The target is a ParB N-terminal domain-containing protein from Bacillota, possibly a single domain of a longer chain. Its site consists mainly of loops and helices and mixes hydrophobic with charged side chains.

Target sequence: KIRDIPISKIDVVPYHPFHVLMDEDMEQLVESIKRNGVMTPATVRLKEDGRYELISGHRRKKACELAGLETLKCEVKEL

Starting antibody Fv: VH: EVQLVQSGAEVKKPGESLKISCKGSGYSLTYDLISWVRQMPGKGLEWMGFIYPRNSETNYAPSFQGQVTISADKSISTAYLQWSSLKASDTAMYYCARISYTRAAGGFDSWGQGTLVTVSS VL: DIQMTQSPSSLSASVGDRVTITCRASQSIFILLAWYQQKPGKAPKLLIYAADNLHSGVPSRFSGSGSGTDFTLTISSLQPEDFATYYCQQFYSEPLTFGQGTKVEIK

Co-folded model of the target and the binder:
């Protein structure tokens, strides 16, 4: 099921801040998201505390944040 | 909401050691990048380095490498900045500040209140 | 290292004025730039992130623009509480670096 999840509720573990690469493809992704939104959802799982853990879509999450969005389009998976 | 609370002001003599602290509240601090920022009297902001408390990974600005030690105790959500031997030139305001790993898009969105360190004979 | 140069170093302005501060990076940083406000004796406060996004709670009279190497912070109508020092900061690559600051004073 696809939902718009508040970015503030999405945890990235393990995570290395600043290590999602800023390259030309990433810059183009940020600009595309500003124009069109995110077309392909990221994947998260629901945690016991009501927060989410990011399974895939790390570049999309960073690009959405740089684009100034507060939510991320996500598919919530059970694992 | 994240709050960063720093230890109180310090008055020290050259050669003394010092360790100041920055304590965060809430779950997300252990996953945040915690930076230390120096502001010398009447001067601008200088990034000193950061620590990722979860795995203790550090990175220092070149001018501070070997001059200070940044550390953390994730069990109490606290980061530290320490000197083994203070110099008068270490007199400054020291801020801790964070970038949340869940909001890697930028900027230091939370700052401690600052710790004034005065080093004089 | 990426050097950040602000212009001007200081300015005097009256309440109601439009104020523009510029920040130049020594190499492209895309949009990975933040602006901060600092009042005397206080910690800096984030105003703008990713060049043009207003941080939560910041008045709409503040705006940012730019990409690449040239960035601008604009205050559309200066208020008494806006007299402060403003810093830009890049977070494109380590070491993270700040501009030298721009002090905005009452004329």

Nothing here was measured: all structures and outcomes are computed predictions. H: and L: mark the binder's heavy and light chains, target residues have no prefix, and numbering is sequential along each chain. Each mutant is built on and compared with the reference, the best design so far, initially a starting Fv that the model cannot place reliably.

## Mutant 1

H:A104L brings a large predicted gain. The binder now settles into a defined pose, with this CDR-H3 leucine among V12, H16, V20, H58, K61 and K62 and its backbone hydrogen-bonded to E65. Leucine probably fills a hollow that alanine is too short for. This becomes the reference.

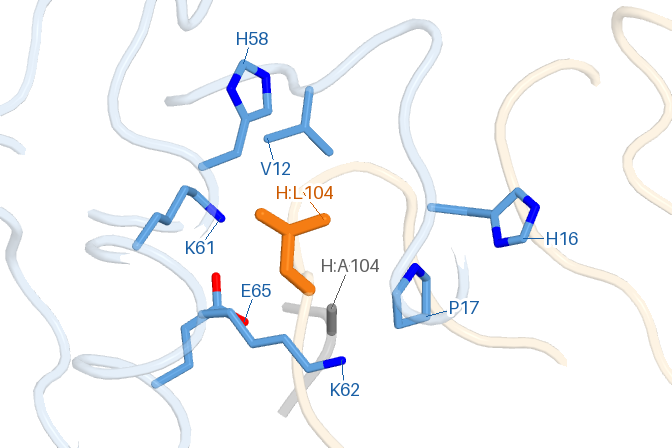
H:A104L with V12, H16, H58, K61, K62 and E65, showing the old side chain in gray, the new in orange and target residues in blue. Dashes in these pictures mark polar contacts in a single prediction; the text follows the consensus of the predictions, so the two can differ.

## Mutant 2

H:Y101P + H:L104A ranks far lower. Alanine keeps the backbone bond to E65 but packs only against K62. Also in CDR-H3, proline gives up the tyrosine's contact with D11 and its main-chain bond to V12, while H:L33 and H:F50 leave F18. Either swap could be responsible, and neither is kept.

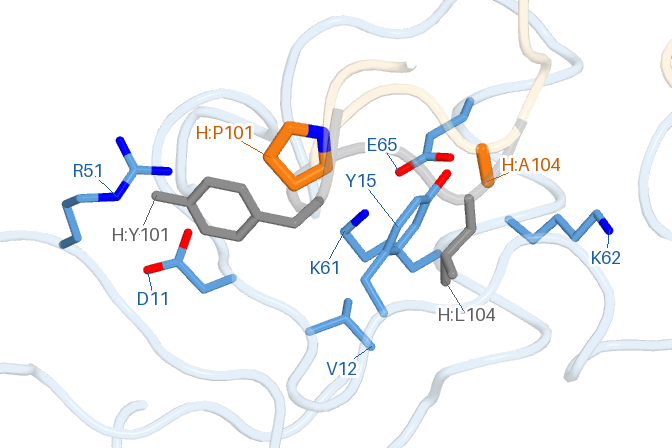
H:Y101P + H:L104A with D11, V12, K62 and E65.

## Mutant 3

With H:Y52L + H:I99V, the modelled interaction gets weaker. In CDR-H2, tyrosine lies against P14 and H16 and hydrogen-bonds to the P14 backbone; leucine, with no polar group, retains only H16. In CDR-H3, the shorter valine loses P17. Both swaps thin the contact with the same target loop, and both are dropped.

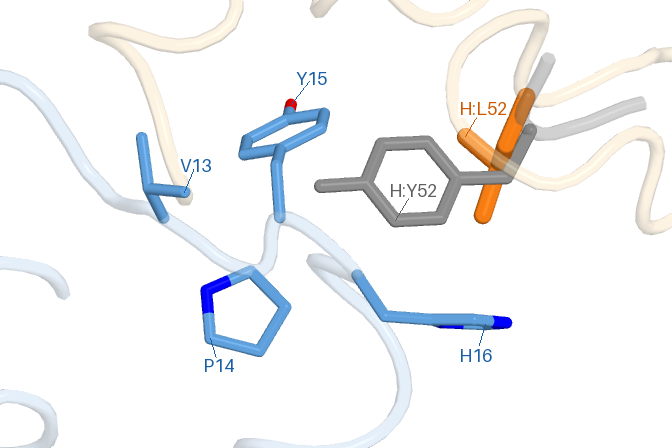
H:Y52L with P14, Y15 and H16.

## Mutant 4

H:R103S + L:E94L is computed to be favorable. The long CDR-H3 arginine only brushes the target, whereas serine hydrogen-bonds to E65. In CDR-L3, leucine packs against F18, a ring the glutamate hardly reaches. H:I99 also gains F18, and H:E57 bonds to H16. Both swaps make chemical sense, though their shares cannot be separated, and both enter the reference.

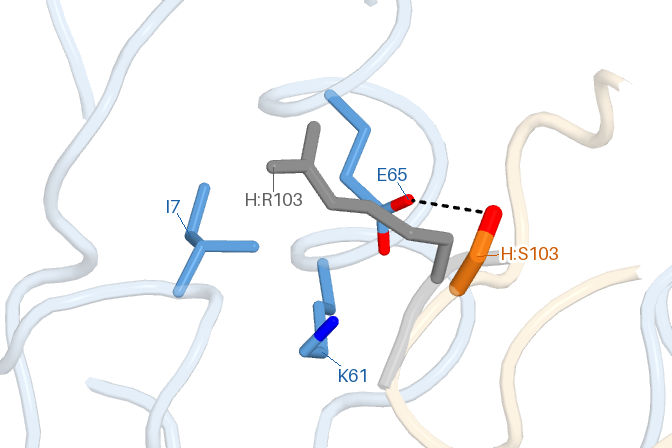
H:R103S with I7, K61 and E65.

## Mutant 5

H:G107P + L:F91L ranks higher. Direct contacts do not explain this: neither residue at H:107 holds the target, and both at L:91, in CDR-L3, merely graze F18. H:L104, however, adds Y15 and a backbone bond to K62, so proline may help by stiffening CDR-H3. The pair is carried forward.

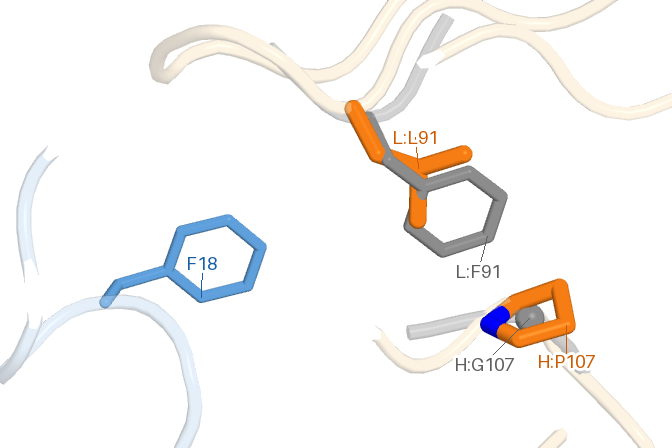
H:G107P + L:F91L with F18.

## Mutant 6

L:L32A + L:L94E is a predicted loss. The CDR-L1 leucine spans M22 and L66, while alanine scarcely reaches M22, and L:F30 loses E31. Glutamate at L:94 still packs against F18, so the lost hydrophobic bulk at L:32 is a plausible cause, though untested alone. The reference stands.

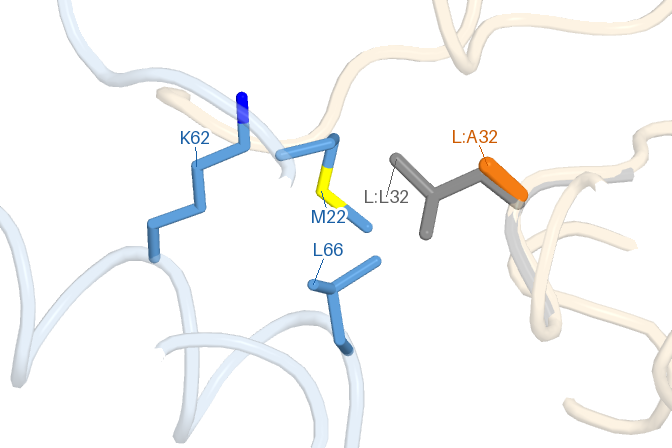
L:L32A with M22, K62 and L66.

## Mutant 7

H:Y101D is expected to be a much weaker binder. Tyrosine rests against D11 and R51 and pairs its backbone with V12; aspartate does neither. H:Y52 also loses its bond to P14, and H:L104 its contact with Y15. A negative charge near D11 and E65 may push the loop out of place. The swap is discarded.

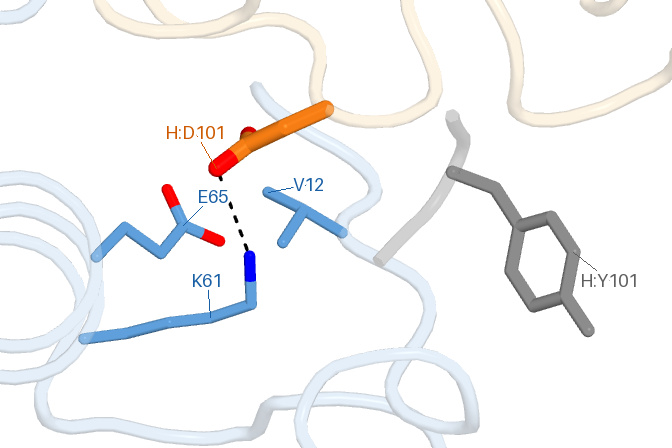
H:Y101D with V12, K61 and E65, the old binder laid onto the new pose.

## Mutant 8

L:L91M leaves the ranking essentially unchanged. Methionine, like leucine, only skims F18, and H:I99 loses that ring at no evident cost. This marginal position seems to accept either hydrophobic side chain. Leucine stays.

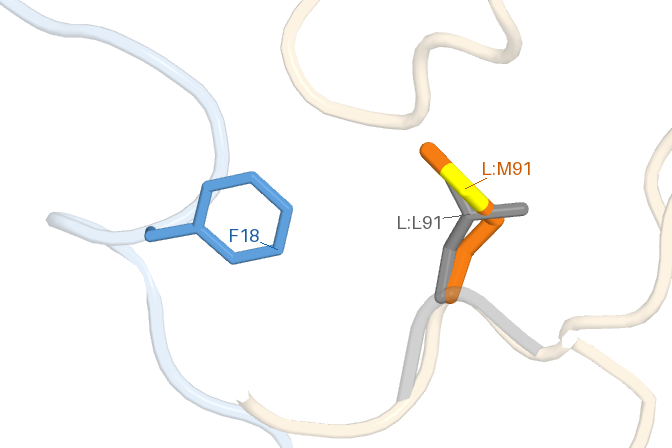
L:L91M with F18.

## Mutant 9

For H:Y101N + H:L104A, the predicted loss is large. Asparagine bonds to the Y15 backbone in place of the pairing with V12. Alanine still holds K62 and E65 but gives up V12, Y15, H16, V20 and H58. As in mutant 2, the hollow is vacated while H:101 also changes, so the causes remain entangled. Neither swap is adopted.

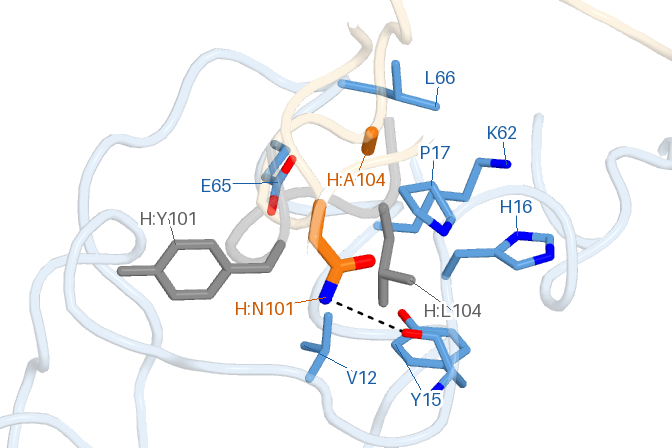
H:Y101N + H:L104A with V12, Y15, H16, K62 and E65.

## Mutant 10

H:Y52K + L:L94V makes the modelled interaction much weaker. Lysine preserves the bond to the Y15 backbone and the contact with H16, but loses both the packing and the bond at P14, perhaps for want of a flat ring. Valine falls short of packing against F18. The reference is unchanged.

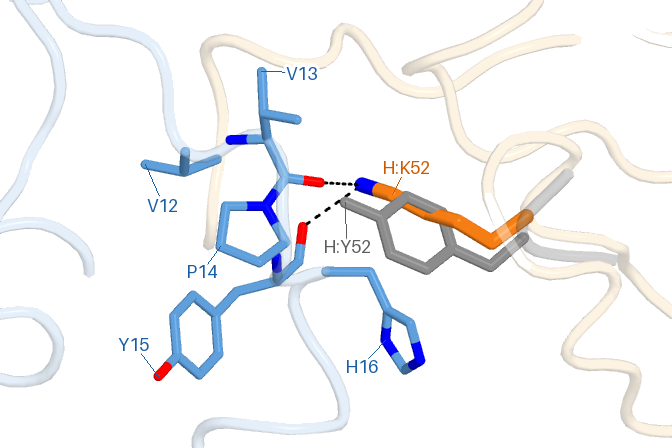
H:Y52K with P14, Y15 and H16.

## Mutant 11

H:Y52Q + L:L32I is computed to be unfavorable. Isoleucine maintains the contacts with M22 and L66, but glutamine makes only glancing contact with P14, Y15 and H16, without the tyrosine's hydrogen bonds. That points toward H:52, although every replacement there comes with a second swap. The pair is set aside.

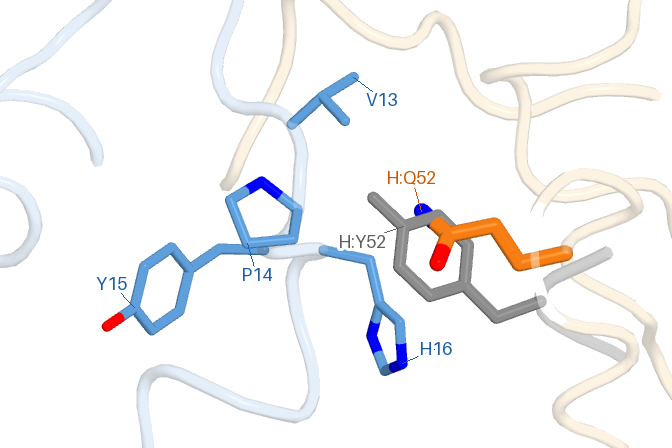
H:Y52Q with P14, Y15 and H16.

## Mutant 12

L:I31D ranks far below the reference. The CDR-L1 isoleucine packs against L66, and with aspartate the model no longer finds a reliable pose. Putting a charge against that hydrophobic side chain probably costs hydration with nothing gained in return. Isoleucine is retained.

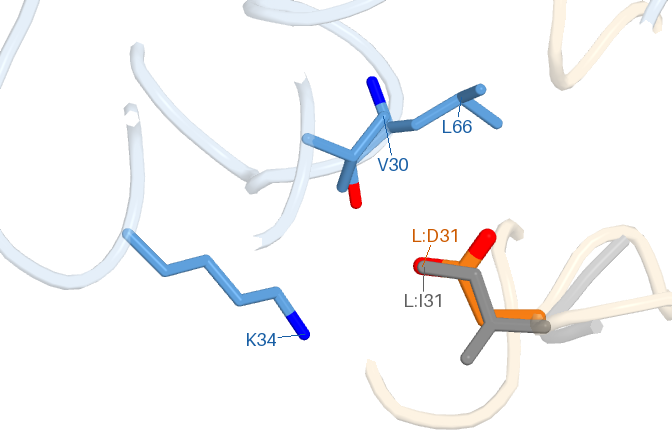
L:I31D with V30, K34 and L66, the mutant laid onto the earlier design's pose.

## Mutant 13

H:R54D + L:L91F is predicted to be roughly neutral. The CDR-H2 arginine lies along V13 and P14, while aspartate hardly meets P14; phenylalanine at L:91 stays peripheral to F18 and L66. Unless the swaps offset each other, neither position matters much. The reference holds.

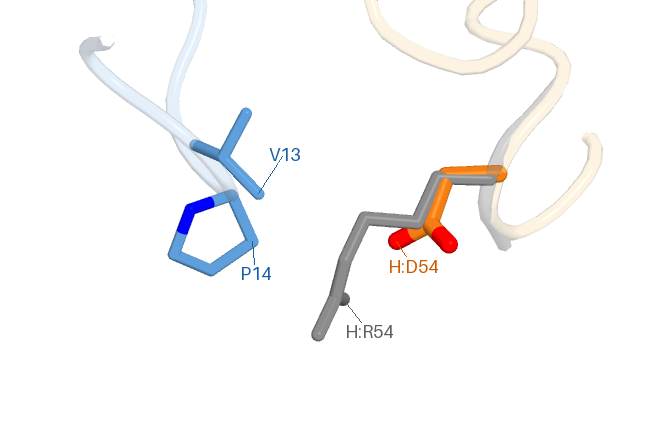
H:R54D with V13 and P14.

## Mutant 14

H:Y101P on its own ranks about level with the reference. Proline loses D11 and R51 but here keeps the backbone bond to V12, and H:T102 gains I10. That bond, absent in every lower-ranked mutant at this position, seems to matter more than the ring. This also implicates H:L104A in mutant 2, although that background differs. Tyrosine remains.

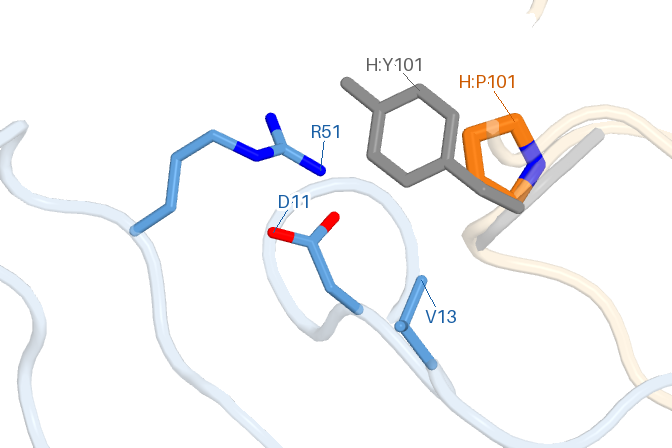
H:Y101P with D11, V13 and R51.

## Mutant 15

H:L104N + L:A50I produces a large predicted loss. No dependable pose remains, so there are no new contacts to compare. Asparagine is near leucine in size but probably too polar for the hollow, and isoleucine in CDR-L2 may crowd L66, where alanine already fits. Neither is kept.

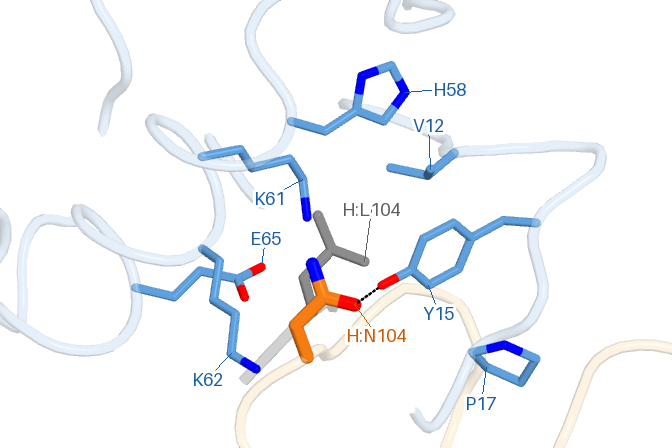
H:L104N with V12, Y15, H58, K61, K62 and E65.

## What the target wants

The best design is mutant 5, which carries H:R103S + H:A104L + H:G107P + L:F91L + L:E94L. It ranks far above the start, and its interface is predicted with confidence.

Final sequence: VH: EVQLVQSGAEVKKPGESLKISCKGSGYSLTYDLISWVRQMPGKGLEWMGFIYPRNSETNYAPSFQGQVTISADKSISTAYLQWSSLKASDTAMYYCARISYTSLAGPFDSWGQGTLVTVSS VL: DIQMTQSPSSLSASVGDRVTITCRASQSIFILLAWYQQKPGKAPKLLIYAADNLHSGVPSRFSGSGSGTDFTLTISSLQPEDFATYYCQQLYSLPLTFGQGTKVEIK

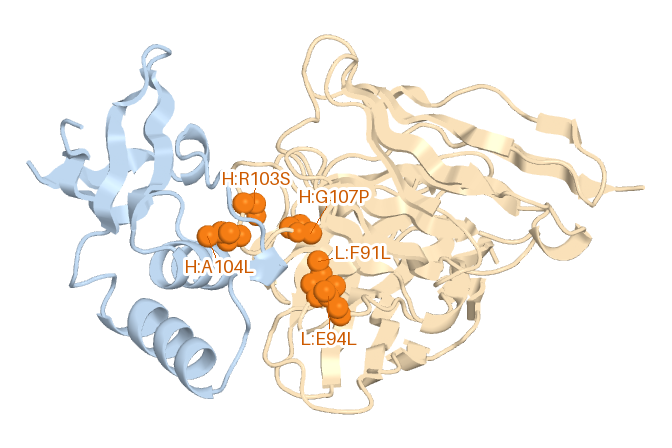
The whole final complex, with the target pale blue, the binder pale orange and side chains that differ from the start as orange spheres.

Above all, the predictions favor leucine at H:104, a sizeable hydrophobic side chain reaching between the V12–V20 stretch and the H58–K62 helix. Around it they favor a backbone at H:101 that pairs with V12, with tyrosine or proline both serving, and tyrosine at H:52 to cover P14 and H16 and bond to the loop's backbone.

F18 is surrounded by hydrophobic residues: H:L33, H:F50, H:I99, L:L94 and L:L96. L66 likewise favors nonpolar partners at L:31 and L:32, with the latter also covering M22. Serine at H:103, bonding to E65, and proline at H:107 are supported only as members of paired swaps, while L:91 and probably H:54 leave room for variation.

The predictions argue most clearly against aspartate at H:101 or L:31. On the evidence of paired swaps, they also disfavor small or polar residues at H:104, replacing the H:52 tyrosine, and shortening the side chains that meet P17, F18 and L66.